# Substitutions in an antibody Fv designed against a NUDIX hydrolase

The target was a NUDIX hydrolase from a Thermoleophilaceae bacterium, or possibly one domain of it: MTREFSAGGLVLRRRDGIVEAALIRTKRGATAIPKGHPDPGETAEEAALREVREESGLVAETIEPLGEVKYVYQRGGIPRPKTVAFYLMRFLSGDVADHDDEVTEAFWIRLEDTVAKLTYEGERRIATTALTRVAEADFDL

The starting Fv comprised heavy-chain (HC) and light-chain (LC) variable domains: VH: EVQLVESGGGLVQPGGSLRLSCAASEFSIYGTSFSWVRQAPGKGLEWVSVITYIGRTYYADSVKGRFTISRDNSKNTLYLQMNSLRAEDTGVYYCARNRSSRFRYWGQGTLVTVSS VL: DIQMTQSPSSLSASVGDRVTITCQASQDISYYLNWYQQKPGKAPKLLIFDADDEQTGVPSRFSASGSGTDFTFTISSLQPEDIATYYCHQGLEYPFTFGQGTRLEIK

Here is the predicted structure of the unmutated complex.
Amino acid sequence: MTREFSAGGLVLRRRDGIVEAALIRTKRGATAIPKGHPDPGETAEEAALREVREESGLVAETIEPLGEVKYVYQRGGIPRPKTVAFYLMRFLSGDVADHDDEVTEAFWIRLEDTVAKLTYEGERRIATTALTRVAEADFDL
Amino acid sequence: EVQLVESGGGLVQPGGSLRLSCAASEFSIYGTSFSWVRQAPGKGLEWVSVITYIGRTYYADSVKGRFTISRDNSKNTLYLQMNSLRAEDTGVYYCARNRSSRFRYWGQGTLVTVSS
Amino acid sequence: DIQMTQSPSSLSASVGDRVTITCQASQDISYYLNWYQQKPGKAPKLLIFDADDEQTGVPSRFSASGSGTDFTFTISSLQPEDIATYYCHQGLEYPFTFGQGTRLEIK
């Protein structure tokens, strides 16, 4: 079974004392962290930064890895195993209104609210990890 | 909508040079990856070159050392400098925007003819 | 370099027929296989990416499957507007490579 690989990023900013994270809404109606598969020669981190820019309209930089999610999904009755590497990221510039056409919406939400909004359990675990890390590390956002 | 418009094709003698342009509209080329793909008359598609969003460049062996892909972010334009042209370089040249190793958006193509 | 071999090179079929085109990679390319349609005088159009994901706006009669080295593209009920050349493309590594194409005609 050939395993699919993707990388993504949870972009954070601090606004009015509140830490917010950027999420997207997919064409299928899921609320998700921006992600996609690497181009040849990209590291996972490079792919994550590019996918964040393309799907959310945001320019960011990596703070640290957030871990991997592994799962199997079905399409046309065929199981597709997939691994997604996620990175915690600092917002630098851009606007969520500039998301591409493969995504129906990109938006900021309070980091604390991301777990309840995310469609996929693996991504909820990534958001939970991000909450813990932000509380522990007091990142400069 | 996203648009890519190639220009600069034409007739050139073997050994000559030509510079193709690909003007992008409705999005900034900064932070995205682009390829040139060509098609000889009556033949299939052949990938030529890519410039990645971070500026790395890669080339097909058939053009390595002769062609140079570049971008000018201030003009929102990609270029393909083609030197030492050969008859086998004849074809329609497409500019395409890479998205996760696939070509989501394509220009209309510009014809390059290399002939005596 | 990864070679992509399409079969058949050309195909003639009637409206309403099920059409199948295959693509074989010279080495394992996982799911990094895309399908394009090219009508005469036009740029290629992405139909299917990542082996079986349909691009937005593509009619449901187009589908695809496969992983590793063997991939299949299907038109469930051929329509007159499907006259085109179809290409597979591996996106795993540079140089990106295409199959030689399958020219589809209506009887």
């Amino acid at each position: 079974m050939t395993r699919e690989f993707s990388a993504g990023g949870l972009v954070l900013r601090r606004r009015d004392g509140i830490v917010e994270a950027a999420l997207i809404r997919t064409k299928r109606g899921a609320t998700a962290i921006p992600k996609g598969h690497p181009d040849p020669g990209e590291t996972a981190e490079e792919a994550a930064l590019r996918e964040v820019r393309e799907e959310s309209g945001l320019v960011a930089e990596t703070i640290e890895p957030l871990g991997e999610v592994k799962y199997v999904y079905q399409r046309g009755g065929i199981p597709r195993p997939k691994t997604v590497a996620f990175y915690l990221m600092r917002f630098l510039s851009g606007d969520v209104a500039d998301h591409d056409d493969e995504v129906t919406e990109a938006f900021w939400i309070r980091l604390e609210d991301t777990v309840a909004k995310l469609t996929y359990e693996g991504e909820r675990r990534i958001a939970t990890t991000a909450l813990t890390r932000v509380a522990e590390a007091d990142f400069d956002l | 909508e996203v648009q890519l418009v190639e220009s600069g094709g034409g007739l050139v003698q073997p050994g000559g040079s030509l510079r193709l342009s690909c003007a992008a509209s409705e999005f900034s080329i900064y932070g995205t990856s682009f390829s040139w793909v060509r098609q000889a008359p009556g033949k299939g598609l052949e990938w030529v070159s890519v410039i990645t969003y971070i500026g790395r460049t890669y080339y097909a062996d058939s053009v390595k050392g002769r062609f140079t892909i570049s971008r000018d972010n201030s003009k929102n334009t990609l270029y393909l400098q083609m030197n030492s042209l050969r008859a086998e370089d004849t074809g329609v040249y497409y500019c395409a925007r890479n998205r996760s190793s696939r070509f989501r958006y394509w220009g209309q193509g510009t014809l390059v003819t290399v002939s005596s | 370099d990864i070679q992509m071999t399409q079969s058949p090179s050309s195909l003639s079929a009637s409206v309403g027929d099920r059409v199948t085109i295959t693509c074989q990679a010279s080495q394992d390319i996982s799911y990094y296989l895309n399908w394009y349609q090219q009508k005469p005088g036009k740029a290629p159009k992405l139909l299917i990416f990542d082996a079986d994901d349909e691009q937005t706006g593509v009619p449901s009669r187009f589908s695809a499957s496969g992983s590793g080295t063997d991939f299949t593209f299907t038109i469930s009920s051929l329509q007159p507007e499907d006259i085109a050349t179809y290409y597979c493309h591996q996106g795993l590594e540079y140089p990106f490579t295409f199959g030689q194409g399958t020219r589809l005609e209506i009887k």

Binder residues carry an HC or LC prefix and are numbered sequentially along each chain; unprefixed residues belong to the target. All structures were modeled, so every binding effect is a prediction rather than a measurement.

The site was largely acidic. CDR-H3 faced helical E51, E54 and E55 and the loops bearing H37–P40 and D100–E102. CDR-H1 and CDR-H2 met the helix at E46, R50 and R53, while the light chain reached the basic strand residues R75 and R80.

## Trial 1: LC S30→Y/LC Y94→I

LC S30→Y/LC Y94→I was far inferior to the starting design by the score. In CDR-L1, a hydrogen bond to the R3 backbone gave way to tyrosine packing against E4. In CDR-L3, isoleucine still met P40, though without an aromatic face. Either substitution could have been responsible, and the start remained the parent sequence.

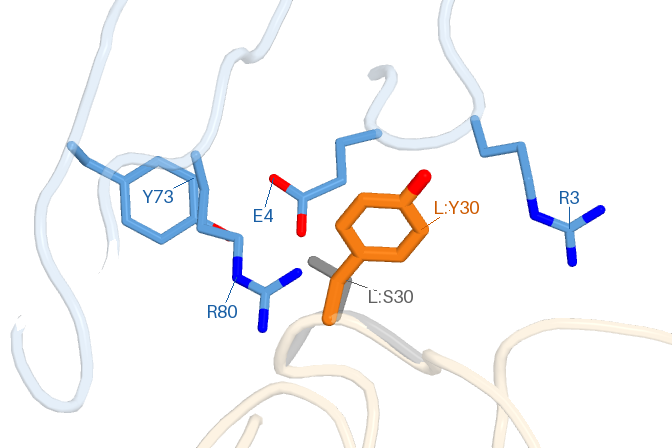
LC S30→Y is overlaid on the new pose near R3, E4 and R80, with the old side chain gray, the new orange and target residues blue. Dashes in these pictures mark polar contacts in a single prediction; the description keeps to bonds found in a majority of the models.

## Trial 2: HC R102→Q/LC Y32→F

HC R102→Q/LC Y32→F left predicted affinity essentially unchanged and was not kept. Glutamine gave up the salt bridge to E102, while phenylalanine preserved the ring contact with H37. HC R104 now paired with E102, which may have compensated.

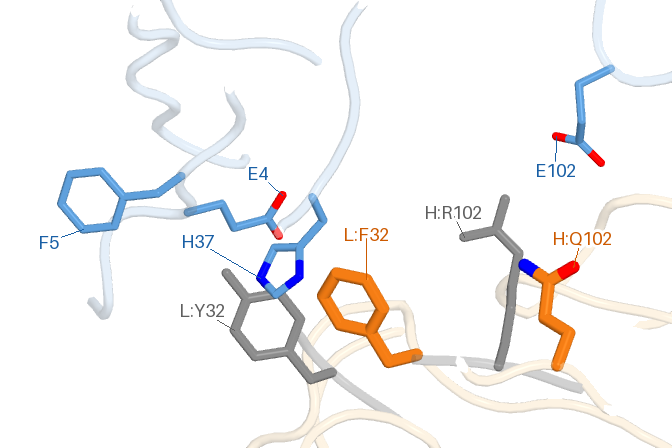
LC Y32→F and HC R102→Q are shown with E4, H37 and E102.

## Trial 3: HC Y53→K/LC T56→K

HC Y53→K/LC T56→K was expected to reduce affinity greatly and was discarded. The tyrosine had rested against E46 and R50, and the threonine had hydrogen-bonded to K27. Each lysine may have met repulsion from a basic neighbor, but the variant could not be placed reliably enough to tell.

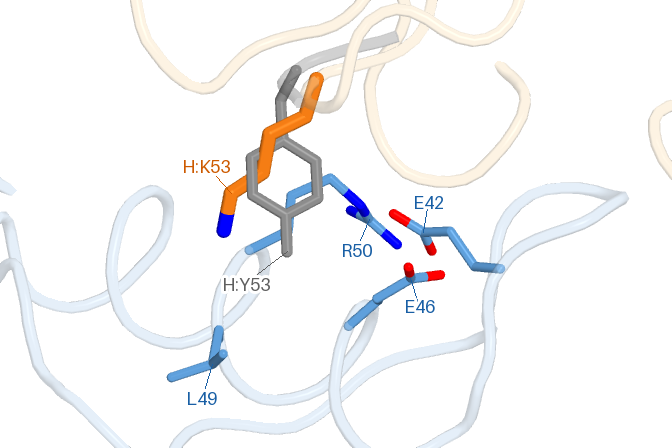
HC Y53→K is shown with E46, L49 and R50.

## Trial 4: HC S100→T

HC S100→T was expected to enhance affinity and entered the parent sequence. This CDR-H3 residue retained its packing against H37 and its hydrogen bond to E51, while exchanging a backbone hydrogen bond to H37 for a bond to R50. Threonine's added methyl group may have helped orient the hydroxyl toward the helix.

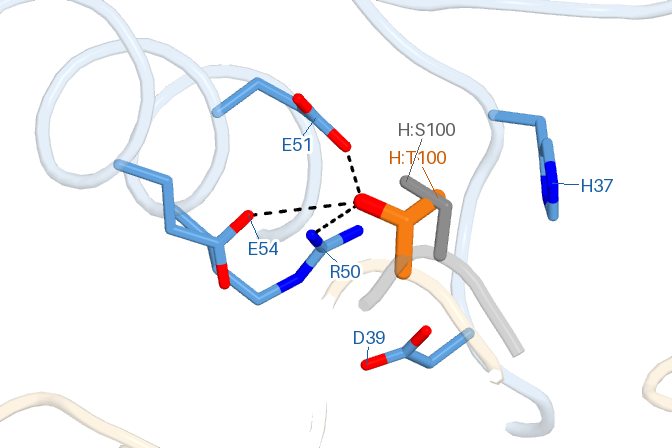
HC S100→T is shown with H37, R50 and E51.

## Trial 5: HC Y53→V

With HC Y53→V, the Fv was expected to be a much weaker binder, and the parent sequence stood. Valine still touched R50 but lost both the packing against E46 and the hydrogen bond to its backbone. It was probably too short to span this helical surface from CDR-H2.

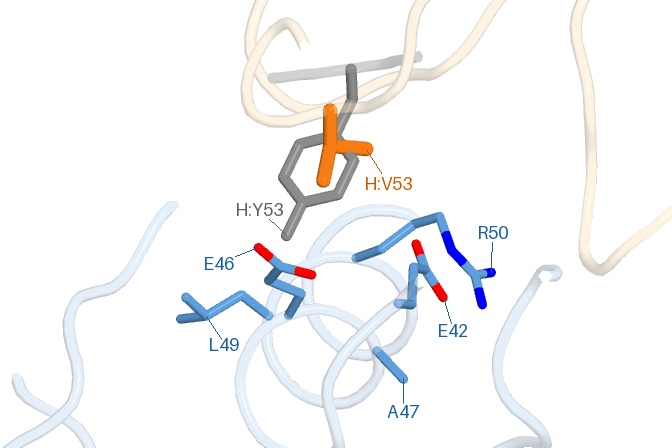
HC Y53→V is shown beside E46, L49 and R50.

## Trial 6: HC R104→K/LC Y31→F

HC R104→K/LC Y31→F was comparable to the parent sequence by the score and was not retained. Lysine maintained the salt bridge to D101 and added one to E102. Phenylalanine stayed against R80 but lost the hydrogen bond to it and the contact with E4. These changes may have been minor or offsetting.

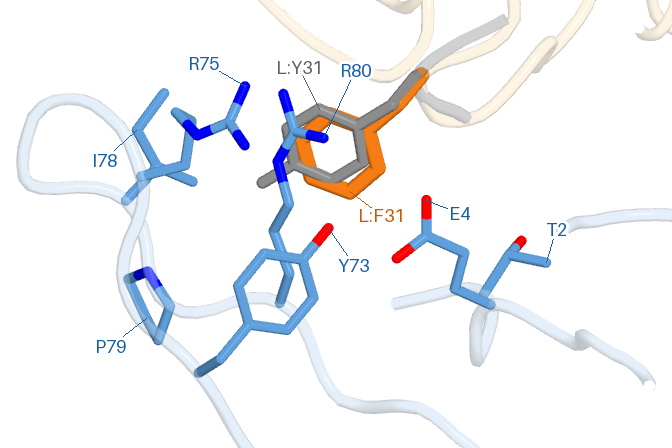
LC Y31→F is shown with E4, R75 and R80.

## Trial 7: HC Y53→F/LC Y31→F

HC Y53→F/LC Y31→F made little difference to expected affinity and was set aside. Both rings lost their hydroxyls, and with them hydrogen bonds to the E46 backbone and R80, respectively. Unlike valine, HC F53 covered E46, L49 and R50, suggesting that the ring mattered more than its hydroxyl.

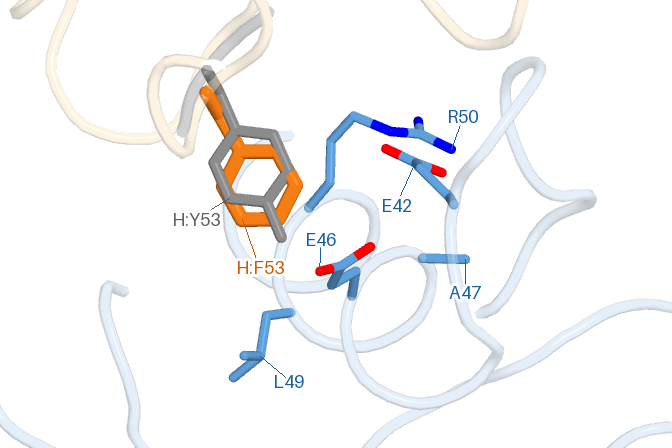
HC Y53→F is shown against E46, L49 and R50.

## Trial 8: LC F49→V

The framework substitution LC F49→V was inferior by the score and was dropped. Phenylalanine had lain against E102, whereas valine only grazed R75. Hydrogen bonds from LC E54 to K27 and from LC T56 to D101 also disappeared, so the ring may have supported this edge of the interface.

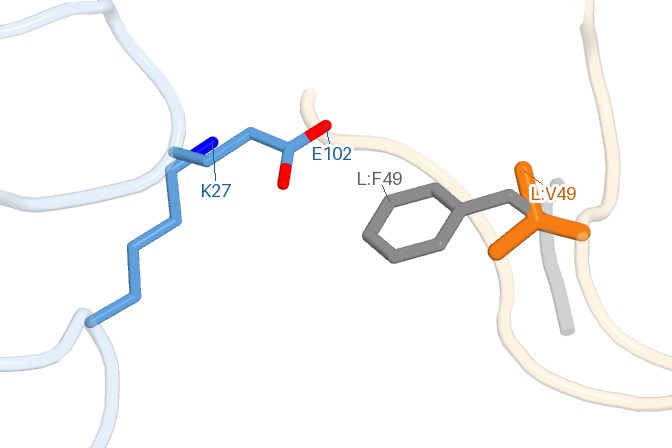
LC F49→V is shown with K27 and E102.

## Trial 9: HC Y105→R/LC D50→I

A large reduction in affinity was expected from HC Y105→R/LC D50→I, which was rejected. Arginine found no stable partner where tyrosine had brushed D101. Isoleucine removed a CDR-L2 hydrogen bond to H37 and scarcely reached R75. That polar loss was a plausible cause, although neither substitution was tested alone.

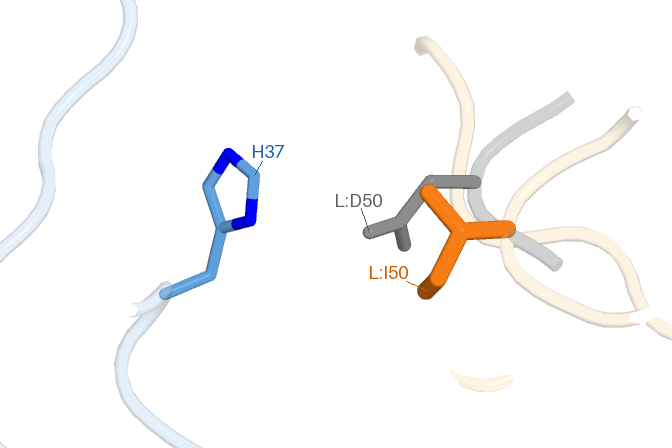
LC D50→I is shown with H37.

## Trial 10: HC Y53→F/LC Y32→T

HC Y53→F/LC Y32→T was roughly level with the parent sequence by the score and did not replace it. Phenylalanine again extended to L49, while threonine lost the tyrosine's contact with H37. Gains along the helix may have balanced light-chain losses, which extended to E4, R28 and R75.

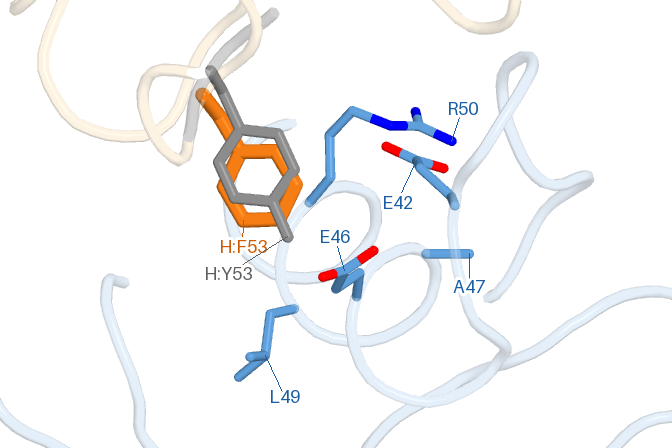
HC Y53→F is shown near E42, E46, L49 and R50.

## Trial 11: HC S101→R/LC S30→D

HC S101→R/LC S30→D was expected to give a stronger binder, and both substitutions were carried forward. Arginine kept the main-chain hydrogen bond to D39, lay along D39 and P40, and bonded to the P38 backbone. Aspartate formed a salt bridge with R80, where serine had only skimmed T2 and E4. Each charge suited its surroundings, but their contributions could not be separated.

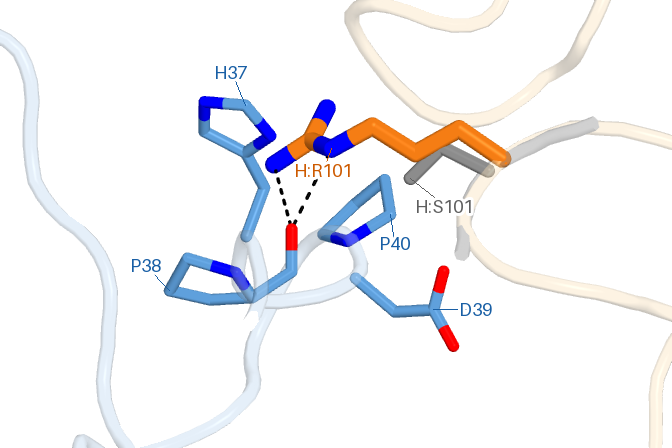
HC S101→R is shown with H37, P38, D39 and P40.

## Trial 12: LC D30→S/LC Y31→F

LC D30→S/LC Y31→F had no clear effect on predicted affinity, so the parent sequence was kept. The salt bridge to R80 vanished, and the neighboring ring shifted from R75 and R80 to E4 and H37. This hinted that HC R101 explained more of the preceding gain, although the ring's new contacts could have masked a loss.

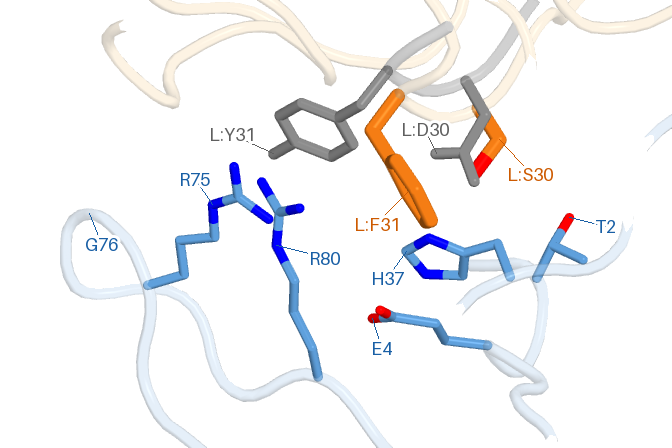
LC D30→S and LC Y31→F are shown with E4, H37, R75 and R80.

## Trial 13: HC T32→Y/HC Y53→F

HC T32→Y/HC Y53→F was superior by the score and became the parent sequence. In CDR-H1, tyrosine extended threonine's packing from R53 to E54, which also gained bonds from HC R99 and HC T100. HC F53 kept the helix packing without the E46 hydrogen bond. Because earlier pairs containing HC F53 had been neutral, HC Y32 was the likelier contributor, though it was never isolated.

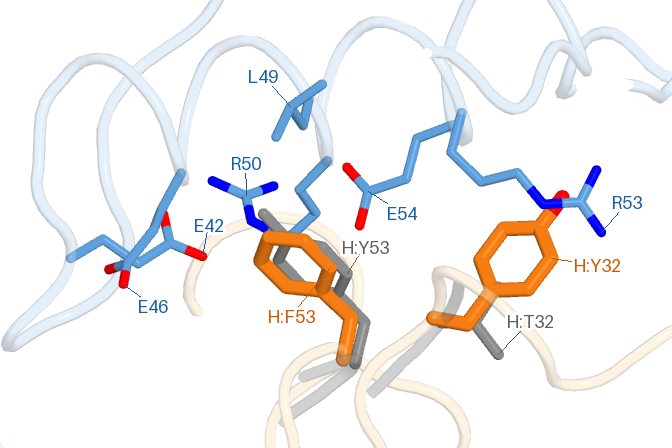
HC T32→Y and HC Y53→F are shown with E46, L49, R50, R53 and E54.

## Trial 14: HC R99→H/LC Y94→A

HC R99→H/LC Y94→A was expected to produce a far weaker binder and was discarded. The arginine had formed salt bridges with E51, E54, E55, D100 and E102, and the tyrosine had covered P40. No dependable pose emerged. Histidine, shorter and mostly neutral, presumably served the acidic cluster poorly, while alanine offered little packing surface.

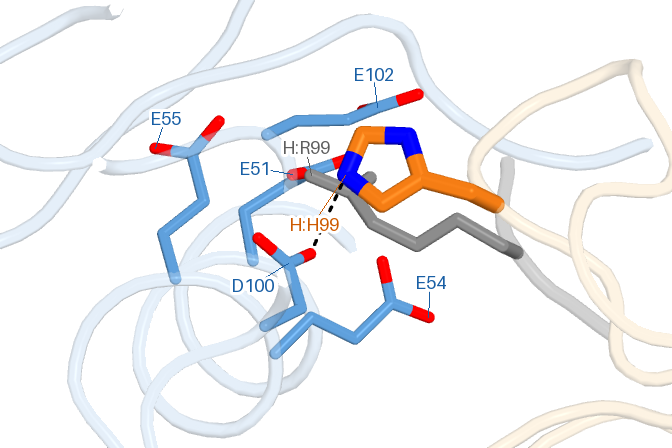
HC R99→H is shown with E51, E54, E55, D100 and E102.

## Trial 15: LC Y31→L

LC Y31→L was about equal to the parent sequence by the score and was not adopted. Tyrosine had hydrogen-bonded to E4 and H37 and also lain against R75 and R80, whereas leucine made only glancing contacts. The contacts did not explain this tolerance.

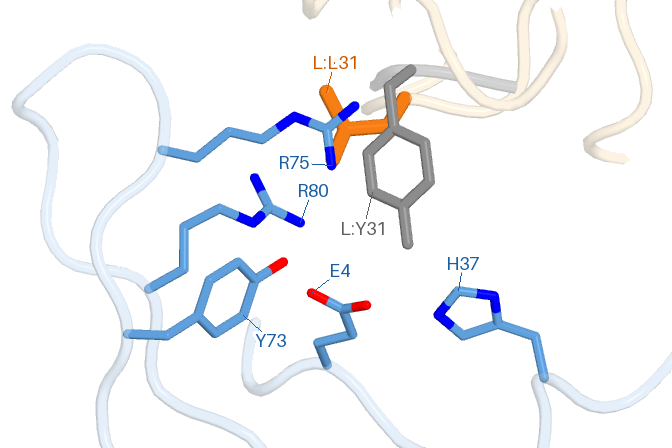
LC Y31→L is shown with E4, H37, Y73, R75 and R80.

## Trial 16: LC Y31→F/LC L92→I

Expected affinity held steady with LC Y31→F/LC L92→I, and the parent sequence stayed in place. Phenylalanine preserved the ring's packing without the hydrogen bonds to E4 and H37, again suggesting a dispensable hydroxyl. Isoleucine, like leucine, hardly reached P40.

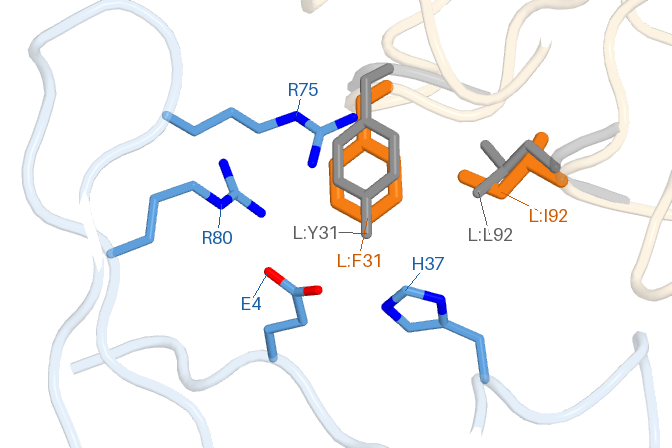
LC Y31→F and LC L92→I are shown with E4, H37, R75 and R80.

## Trial 17: HC R101→F

HC R101→F was expected to reduce affinity and was not kept. The main-chain hydrogen bond to D39 survived, but the bond to P38 and the packing along D39 and P40 were lost. A rigid, nonpolar ring apparently could not follow this acidic loop as flexible arginine had.

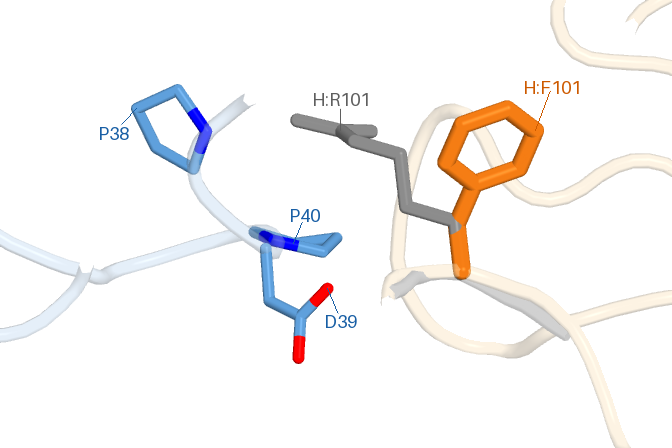
HC R101→F is shown with P38, D39 and P40.

## The final design and the target's preferences

The best design, from trial 13, combined HC T32→Y/HC Y53→F/HC S100→T/HC S101→R/LC S30→D: VH: EVQLVESGGGLVQPGGSLRLSCAASEFSIYGYSFSWVRQAPGKGLEWVSVITFIGRTYYADSVKGRFTISRDNSKNTLYLQMNSLRAEDTGVYYCARNRTRRFRYWGQGTLVTVSS VL: DIQMTQSPSSLSASVGDRVTITCQASQDIDYYLNWYQQKPGKAPKLLIFDADDEQTGVPSRFSASGSGTDFTFTISSLQPEDIATYYCHQGLEYPFTFGQGTRLEIK

It was far superior to the start by the score, and its interface was predicted with confidence.

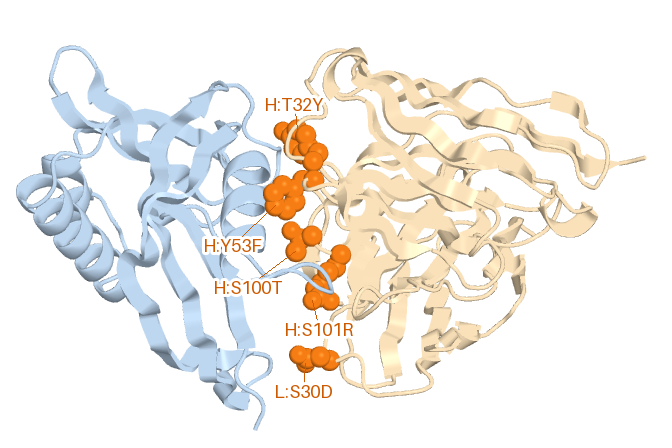
The final complex is shown with the target pale blue, the binder pale orange and the substituted side chains as orange spheres.

The predictions favored an interface carried by a basic CDR-H3, with HC R99 in the acidic cluster, the small, hydroxyl-bearing HC T100 between H37 and the helix, and HC R101 along P38–P40. They also favored aromatic rings against the helix, as in HC Y32 and HC F53, and retention of LC F49. LC D30 complemented R80 but appeared optional, and LC Y31 tolerated phenylalanine or leucine.

They disfavored valine in place of HC Y53 or LC F49, and phenylalanine in place of HC R101. On the less certain evidence of paired substitutions, they also argued against placing lysines beside R50 and K27, and against replacing HC R99, LC D50 or LC Y94.